User: The target is a carrier domain-containing protein from Actinomycetes.

Target sequence: MSENDRVLVDALTDLVRRTAYQICGEQPGVPQPEQLSDLDSFSVVQVLLELEKSTELMLLEELGSFRGSTFEELAENIVEIARDRNATPELAGRVRDLASSDQAPSA

Starting nanobody, numbered sequentially along the chain: QVQLVESGGRLVQTGGSLRLSCAASGDTSSIDLMGWFRQAPGKEREFVAAIEWRDGITYYADSVAGRFTISRDNAKNTVALQMNSLKPEDTAIYYCAAAVRYRDGSFTIYWGQGTQVTVSS

Co-folded model of the target and the binder:
Amino acid sequence: MSENDRVLVDALTDLVRRTAYQICGEQPGVPQPEQLSDLDSFSVVQVLLELEKSTELMLLEELGSFRGSTFEELAENIVEIARDRNATPELAGRVRDLASSDQAPSA
Amino acid sequence: QVQLVESGGRLVQTGGSLRLSCAASGDTSSIDLMGWFRQAPGKEREFVAAIEWRDGITYYADSVAGRFTISRDNAKNTVALQMNSLKPEDTAIYYCAAAVRYRDGSFTIYWGQGTQVTVSS
């Protein structure tokens, strides 16, 4: 795995985590998850739908037999999907833009 | 290890009604959510409706809320989607989906082959 892929996986793990926090935080009585497997199945579907918007990848169709429990495992799978479609640079750009808009301080 | 077979898609006029059905077979004991997605020509697959297998709690996309109703028959491992007040925008291939939760907490989605719904003006 290249150095750029490691950076991308780390950034995507953050995006996955933040998306899961958002989805669970919008639901009364649902605790903040420590990992993907803490979410109920509809919350996972909502996370995947939101990530499809963020990444512009067809994650629901492409996950296939994914069996992971952590945010990093999902992020690794998303990078693999992007690589198979030769879309890794576009994905990296989108993830970088999302991280900047969320974390950029107001001037 | 889960197979899904949809049925009921056909051509219908605007304002009409249609009922889709989906039967699950195979290792169905681990299903905890079933639902419907749709994909219109040239568009991405979008969520339509889902029902929690144990609790019966239902979820709907805003675009279909009030017009579509999802229901289940746990004894037969089937879900149905009642579609009323159909619009041309509802034209799509409708896919049944089942979410399976494994004992280690991991998650998989199984898909059917799809059934075509066409709503004419």

Advisor: Every structure and effect on binding here is a computed prediction, with nothing measured.

User: The first round is D32G/Y110R in the nanobody. What happens?

Advisor: D32 in CDR1 hydrogen-bonds to target S41, while Y110 in CDR3 has no steady partner. The pair is predicted to destabilize the complex greatly, so the start remains the parent. R110 bonds to the target's G64 backbone, but G32 only grazes S41, and binder R101 also loses its bond there. Loosening the hold on S41 may be the cost.

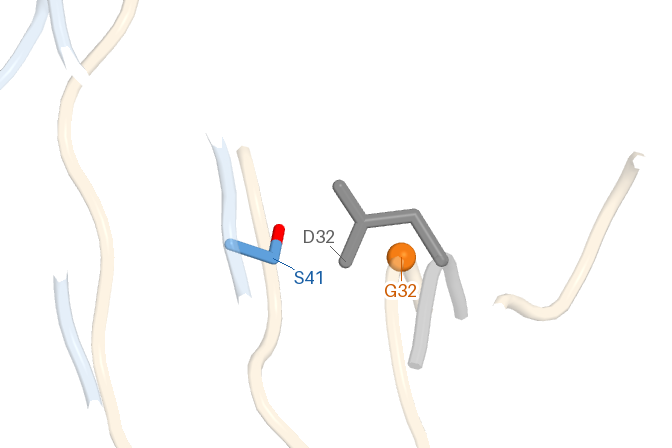
D32G beside target S41, with the old side chain gray, the new residue orange and the target blue. Each close-up shows one of several predicted models, with close polar atoms joined by dashes; the description keeps to bonds found in a majority of the models.

User: What about Y59F/F107P?

Advisor: Y59 in CDR2 rests on target F42, and F107 in CDR3 on S41 and V44. This variant is predicted to bind far worse and is dropped. It has no reliable modelled placement, so contacts cannot explain why, though proline may distort the loop.

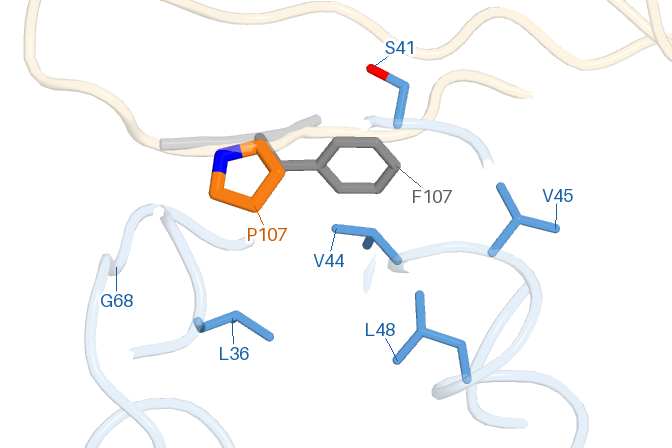
F107P among target S41, V44, V45 and L48.

User: And T108I/Y110F?

Advisor: T108 in CDR3 hydrogen-bonds to the target's F66 backbone, and Y110 holds nothing steadily. Predicted binding is about the same, and the parent stays. I108 lies against target S65, perhaps offsetting the lost bond, while F110 remains unengaged.

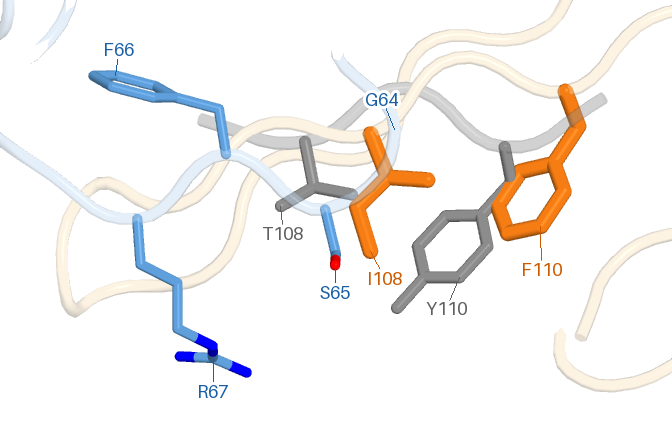
T108I/Y110F near target G64, S65, F66 and R67.

User: How does S106D/F107R fare?

Advisor: S106 in CDR3 touches target R67 and G68, while F107 covers S41 and V44. The swaps are computed to be highly unfavorable and are discarded. No dependable pose emerges, so it is only a guess that a charge suits the surface around V44 poorly.

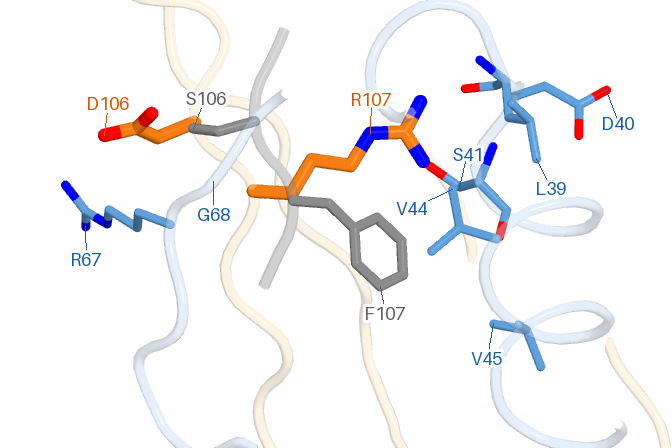
S106D/F107R laid onto the parent's pose, near target S41, V44, R67 and G68.

User: What does S106G/T108N do?

Advisor: S106 sits against target R67 and G68, and T108 bonds to the F66 backbone. Together the swaps are predicted to stabilize the complex, making this the new parent. G106 only brushes the target loop, and N108 meets its G64 and S65. Binder F107 gains target L63, and framework R45 gains a salt bridge to target E52. Glycine's flexibility may help CDR3 settle, but neither swap is tested alone.

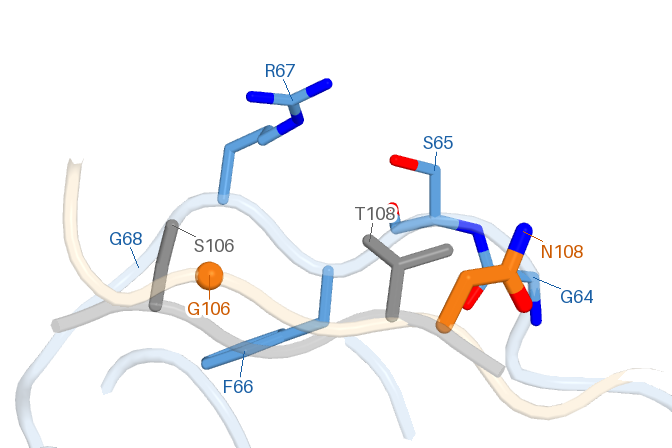
S106G/T108N along target G64 through G68.

User: Next is L33N/G106D.

Advisor: L33 in CDR1 leans on target S41 and F42, while G106 skims F66 through G68. The variant is expected to be a much weaker binder and is set aside. D106 forms a salt bridge with target R67, but the pose shifts, N33 hardly reaches its neighbors, and binder F107 leaves target L48. Lost hydrophobic contact plausibly outweighs the new charge pair.

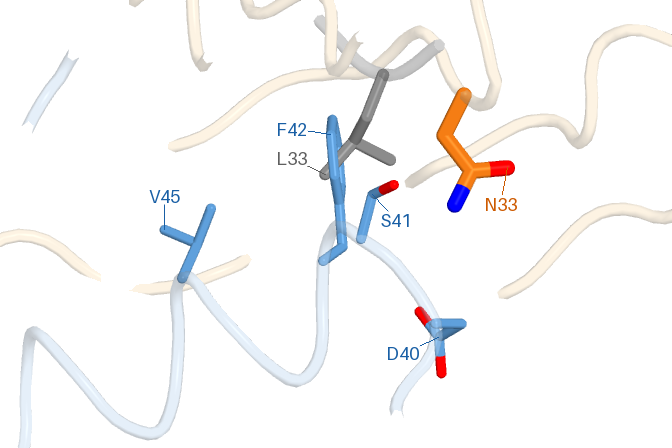
L33N near target D40, S41, F42 and V45.

User: And L33V/Y102V?

Advisor: L33 contacts target S41 and F42, and Y102 in CDR3 lies against R67. Predicted binding is far worse, so the parent stands. Both valines keep those partners, and other contacts come and go without giving a clear explanation. The shorter, branched side chains may fit less closely.

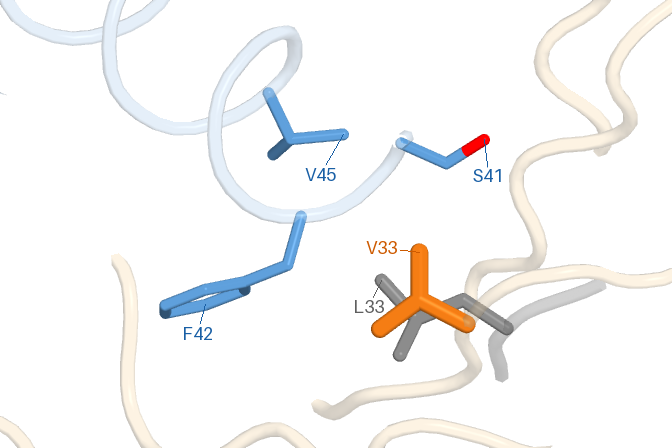
L33V beside target S41, F42 and V45.

User: What about F107W alone?

Advisor: In the parent, F107 nestles among target V44, L48, L63 and F66, pairing backbones with F66. The swap is computed to be favorable and is carried forward. W107 keeps that pairing, extends to target L36 and L74, and hydrogen-bonds to the L63 backbone. The larger ring probably fills this hydrophobic pocket better while offering a hydrogen-bond donor that phenylalanine's ring lacks.

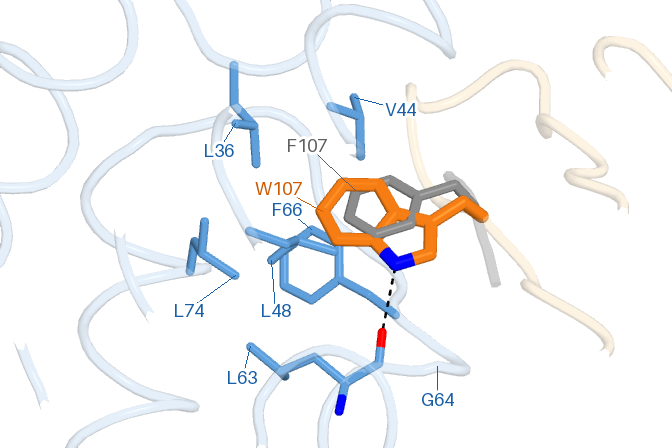
F107W among target L36, V44, L48, L63, F66 and L74.

User: Then W107V?

Advisor: W107 spans that pocket, touching target L36, V44, L48, F66 and L74. Valine is predicted to destabilize the complex severely, so tryptophan stays. V107 keeps the F66 backbone bond, but its side chain reaches only V44, and binder I109 loses its backbone bond to target G64. The pocket is probably left underfilled.

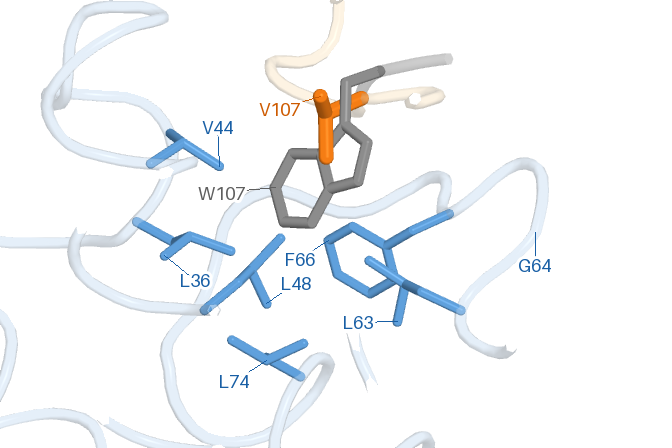
W107V among target L36, V44, L48, F66 and L74.

User: How about the binder swaps E52K/D104E?

Advisor: Binder E52 in CDR2 sits near the like-charged target D40, and D104 in CDR3 forms a salt bridge with target R67. The computed effect is roughly neutral, leaving the parent in place. K52 now pairs with D40, whereas E104 has no lasting contact. The changes may cancel, or both may matter little.

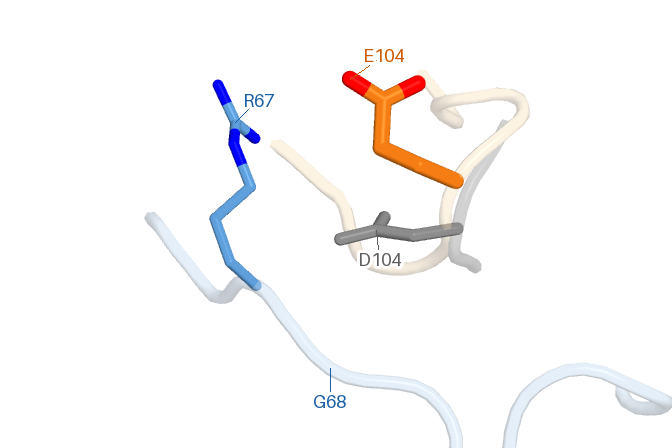
D104E near target R67 and G68.

User: What does L33F do?

Advisor: L33 rests against target S41 and F42. The variant is predicted to bind worse and is not kept. F33 retains both partners and adds target V45, so its contacts do not account for the decline. Leucine's shape may simply fit better.

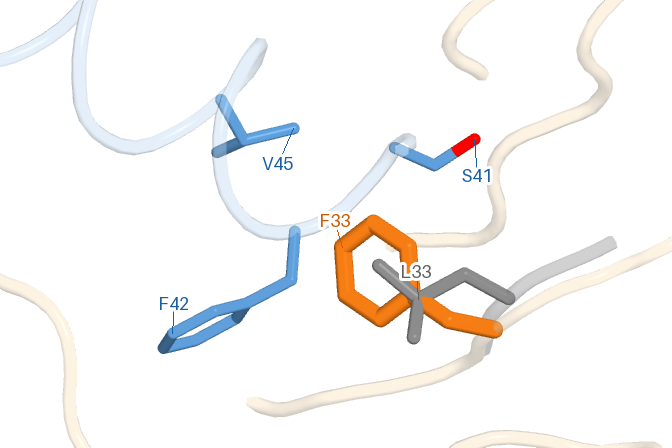
L33F beside target S41, F42 and V45.

User: And W107L/I109N?

Advisor: W107 fills the hydrophobic pocket, and I109 in CDR3 pairs backbones with target G64. Predicted binding hardly changes, and the parent is retained. However, the nanobody adopts a different pose: L107 meets target E26 and Q27, while N109 hydrogen-bonds to D40, S43 and Q46. This round therefore does not show that leucine can replace tryptophan in the pocket.

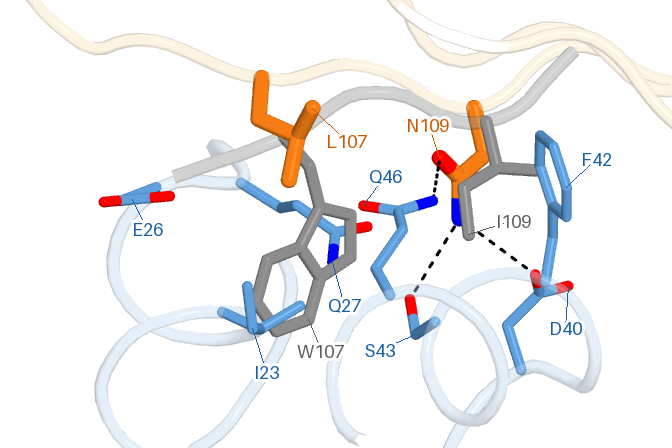
W107L/I109N with the parent laid onto the new pose, near target E26, Q27, D40, S43 and Q46.

User: What happens with W107Y/N108E?

Advisor: W107 occupies the pocket and bonds to the target's L63 backbone, while N108 bonds to S65. The pair is computed to be strongly unfavorable and is dropped. Both bonds disappear, and Y107 contacts only target V44 and F66. Tyrosine may fill the pocket poorly, though E108 could share the blame.

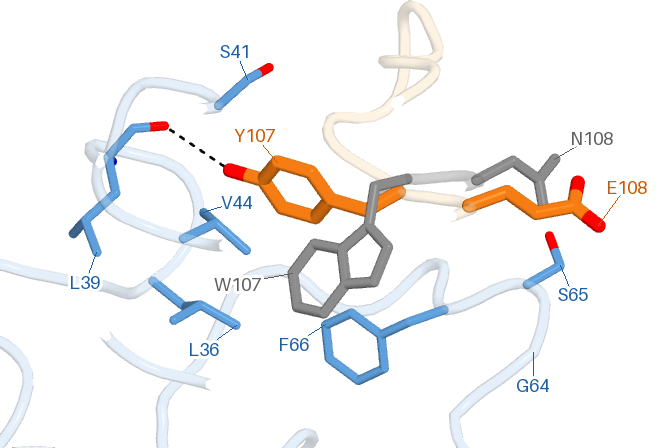
W107Y/N108E near target L36, V44, S65 and F66.

User: Next is L33I/Y59S.

Advisor: Both old residues touch target F42, and L33 also meets S41. This is expected to be a weaker binder, so the parent holds. I33 and S59 keep the same partners, leaving the cause unclear, although altered branching and a missing ring might cover F42 less well.

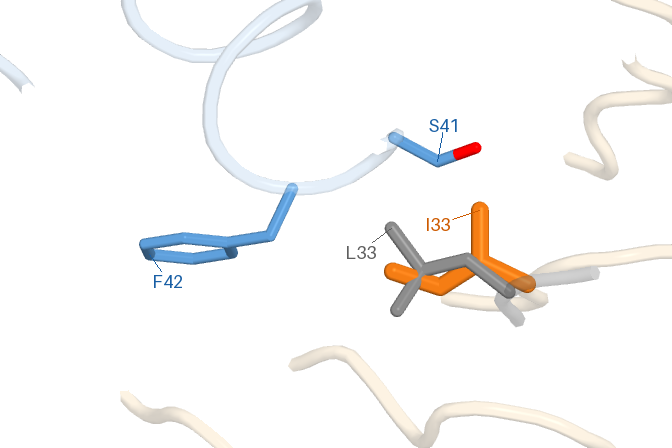
L33I beside target S41 and F42.

User: What about R101W/G105E?

Advisor: In CDR3, R101 bonds to the target's L39 backbone and rests on S41, while G105 grazes S37 and G68. The swaps are predicted to destabilize the complex greatly and are discarded. Without a trustworthy pose, lost hydrogen bonding and crowding are only possible explanations.

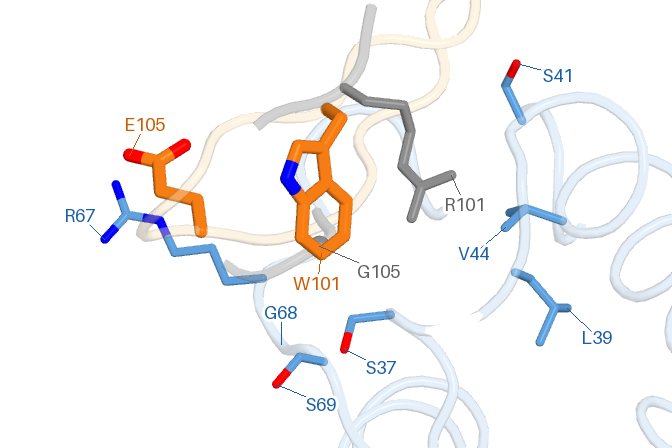
R101W/G105E near target S37, L39, S41 and G68.

User: And A99M/Y102F?

Advisor: A99 in CDR3 scarcely reaches target S41, and Y102 lies on R67. The variant is predicted to bind better and becomes the parent. M99 presses against target S41 and V44, F102 keeps R67, and binder A50 regains target F42. Methionine plausibly fills spare room, but the two swaps' contributions cannot be separated.

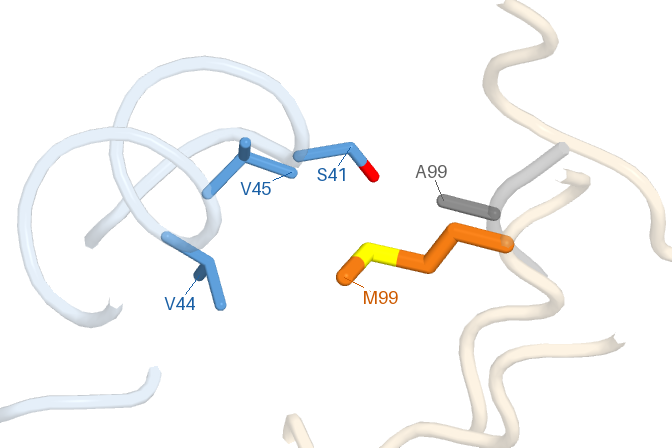
A99M beside target S41, V44 and V45.

User: How does D104G fare?

Advisor: D104 has a salt bridge to target R67 and hydrogen bonds to G68 and S69. The swap is computed to be about neutral and is not adopted. G104 makes only glancing contact, but binder W107 and N108 gain hydrogen bonds to R67, which may compensate.

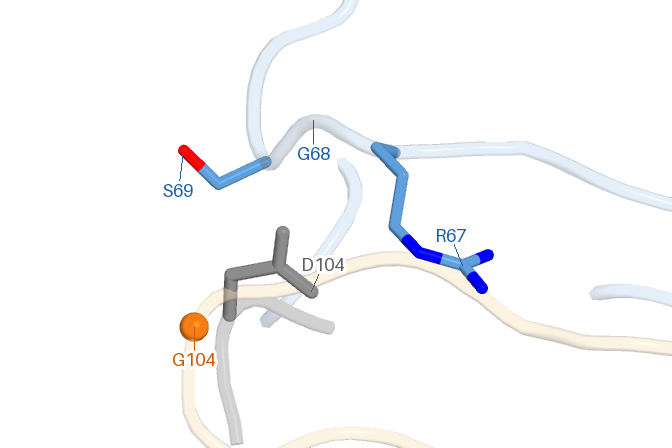
D104G near target R67, G68 and S69.

User: And D104E alone?

Advisor: D104 again starts out engaging target R67, G68 and S69. Expected binding is essentially unchanged, so the parent stays. E104 keeps only a backbone bond to S69, while binder W107 and N108 again pick up R67. The salt bridge appears dispensable.

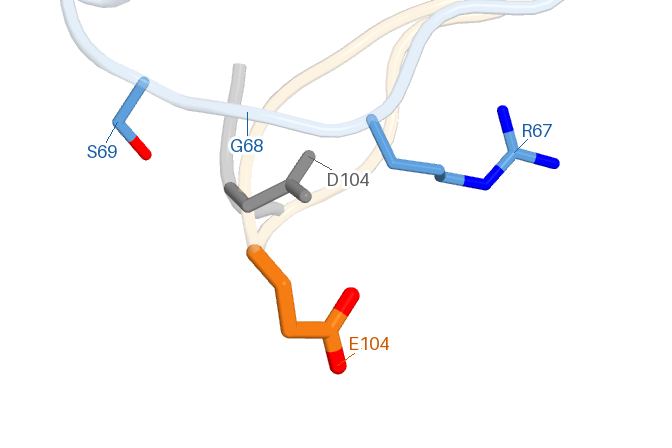
D104E beside target R67, G68 and S69.

User: Which design comes out best, and what does this target want?

Advisor: The best carries A99M/Y102F/S106G/F107W/T108N and is predicted to bind far better than the start, with a confidently modelled interface.

Its sequence: QVQLVESGGRLVQTGGSLRLSCAASGDTSSIDLMGWFRQAPGKEREFVAAIEWRDGITYYADSVAGRFTISRDNAKNTVALQMNSLKPEDTAIYYCAAMVRFRDGGWNIYWGQGTQVTVSS

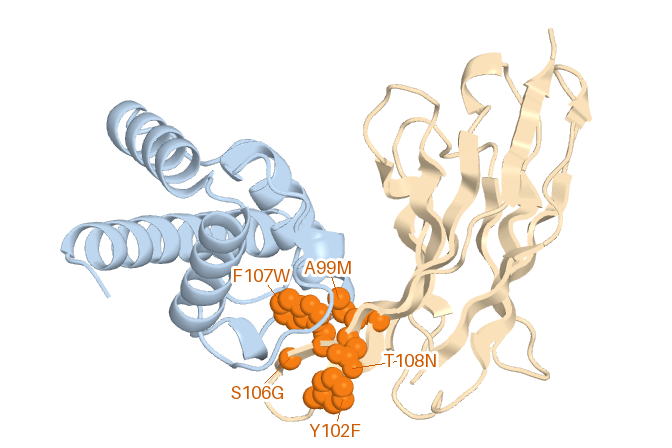
The whole final complex, with the target pale blue, the binder pale orange and side chains that differ from the start as orange spheres.

The predictions most clearly favor tryptophan at binder position 107, filling the pocket of target L36, V44, L48, F66 and L74. Backbone bonds from binder W107 and I109 hold CDR3 along target F66 and G64. Flexible G106 with polar N108 is favored as a pair, as is hydrophobic M99 with aromatic F102.

Around target S41 and F42, the favored design keeps hydrogen bonds from binder D32 and R101 and hydrophobic cover from L33, F47, A50 and Y59. Framework F37 rests on target L49 and L60, and framework R45 pairs with target E52 and E61. Binder position 104 tolerates glycine or glutamate.

The predictions argue against valine at 107 and phenylalanine at 33. From paired swaps, they also caution against proline, arginine or tyrosine at 107, other replacements of L33, and giving up D32 or R101. An added salt bridge or contact does not by itself mean better predicted binding.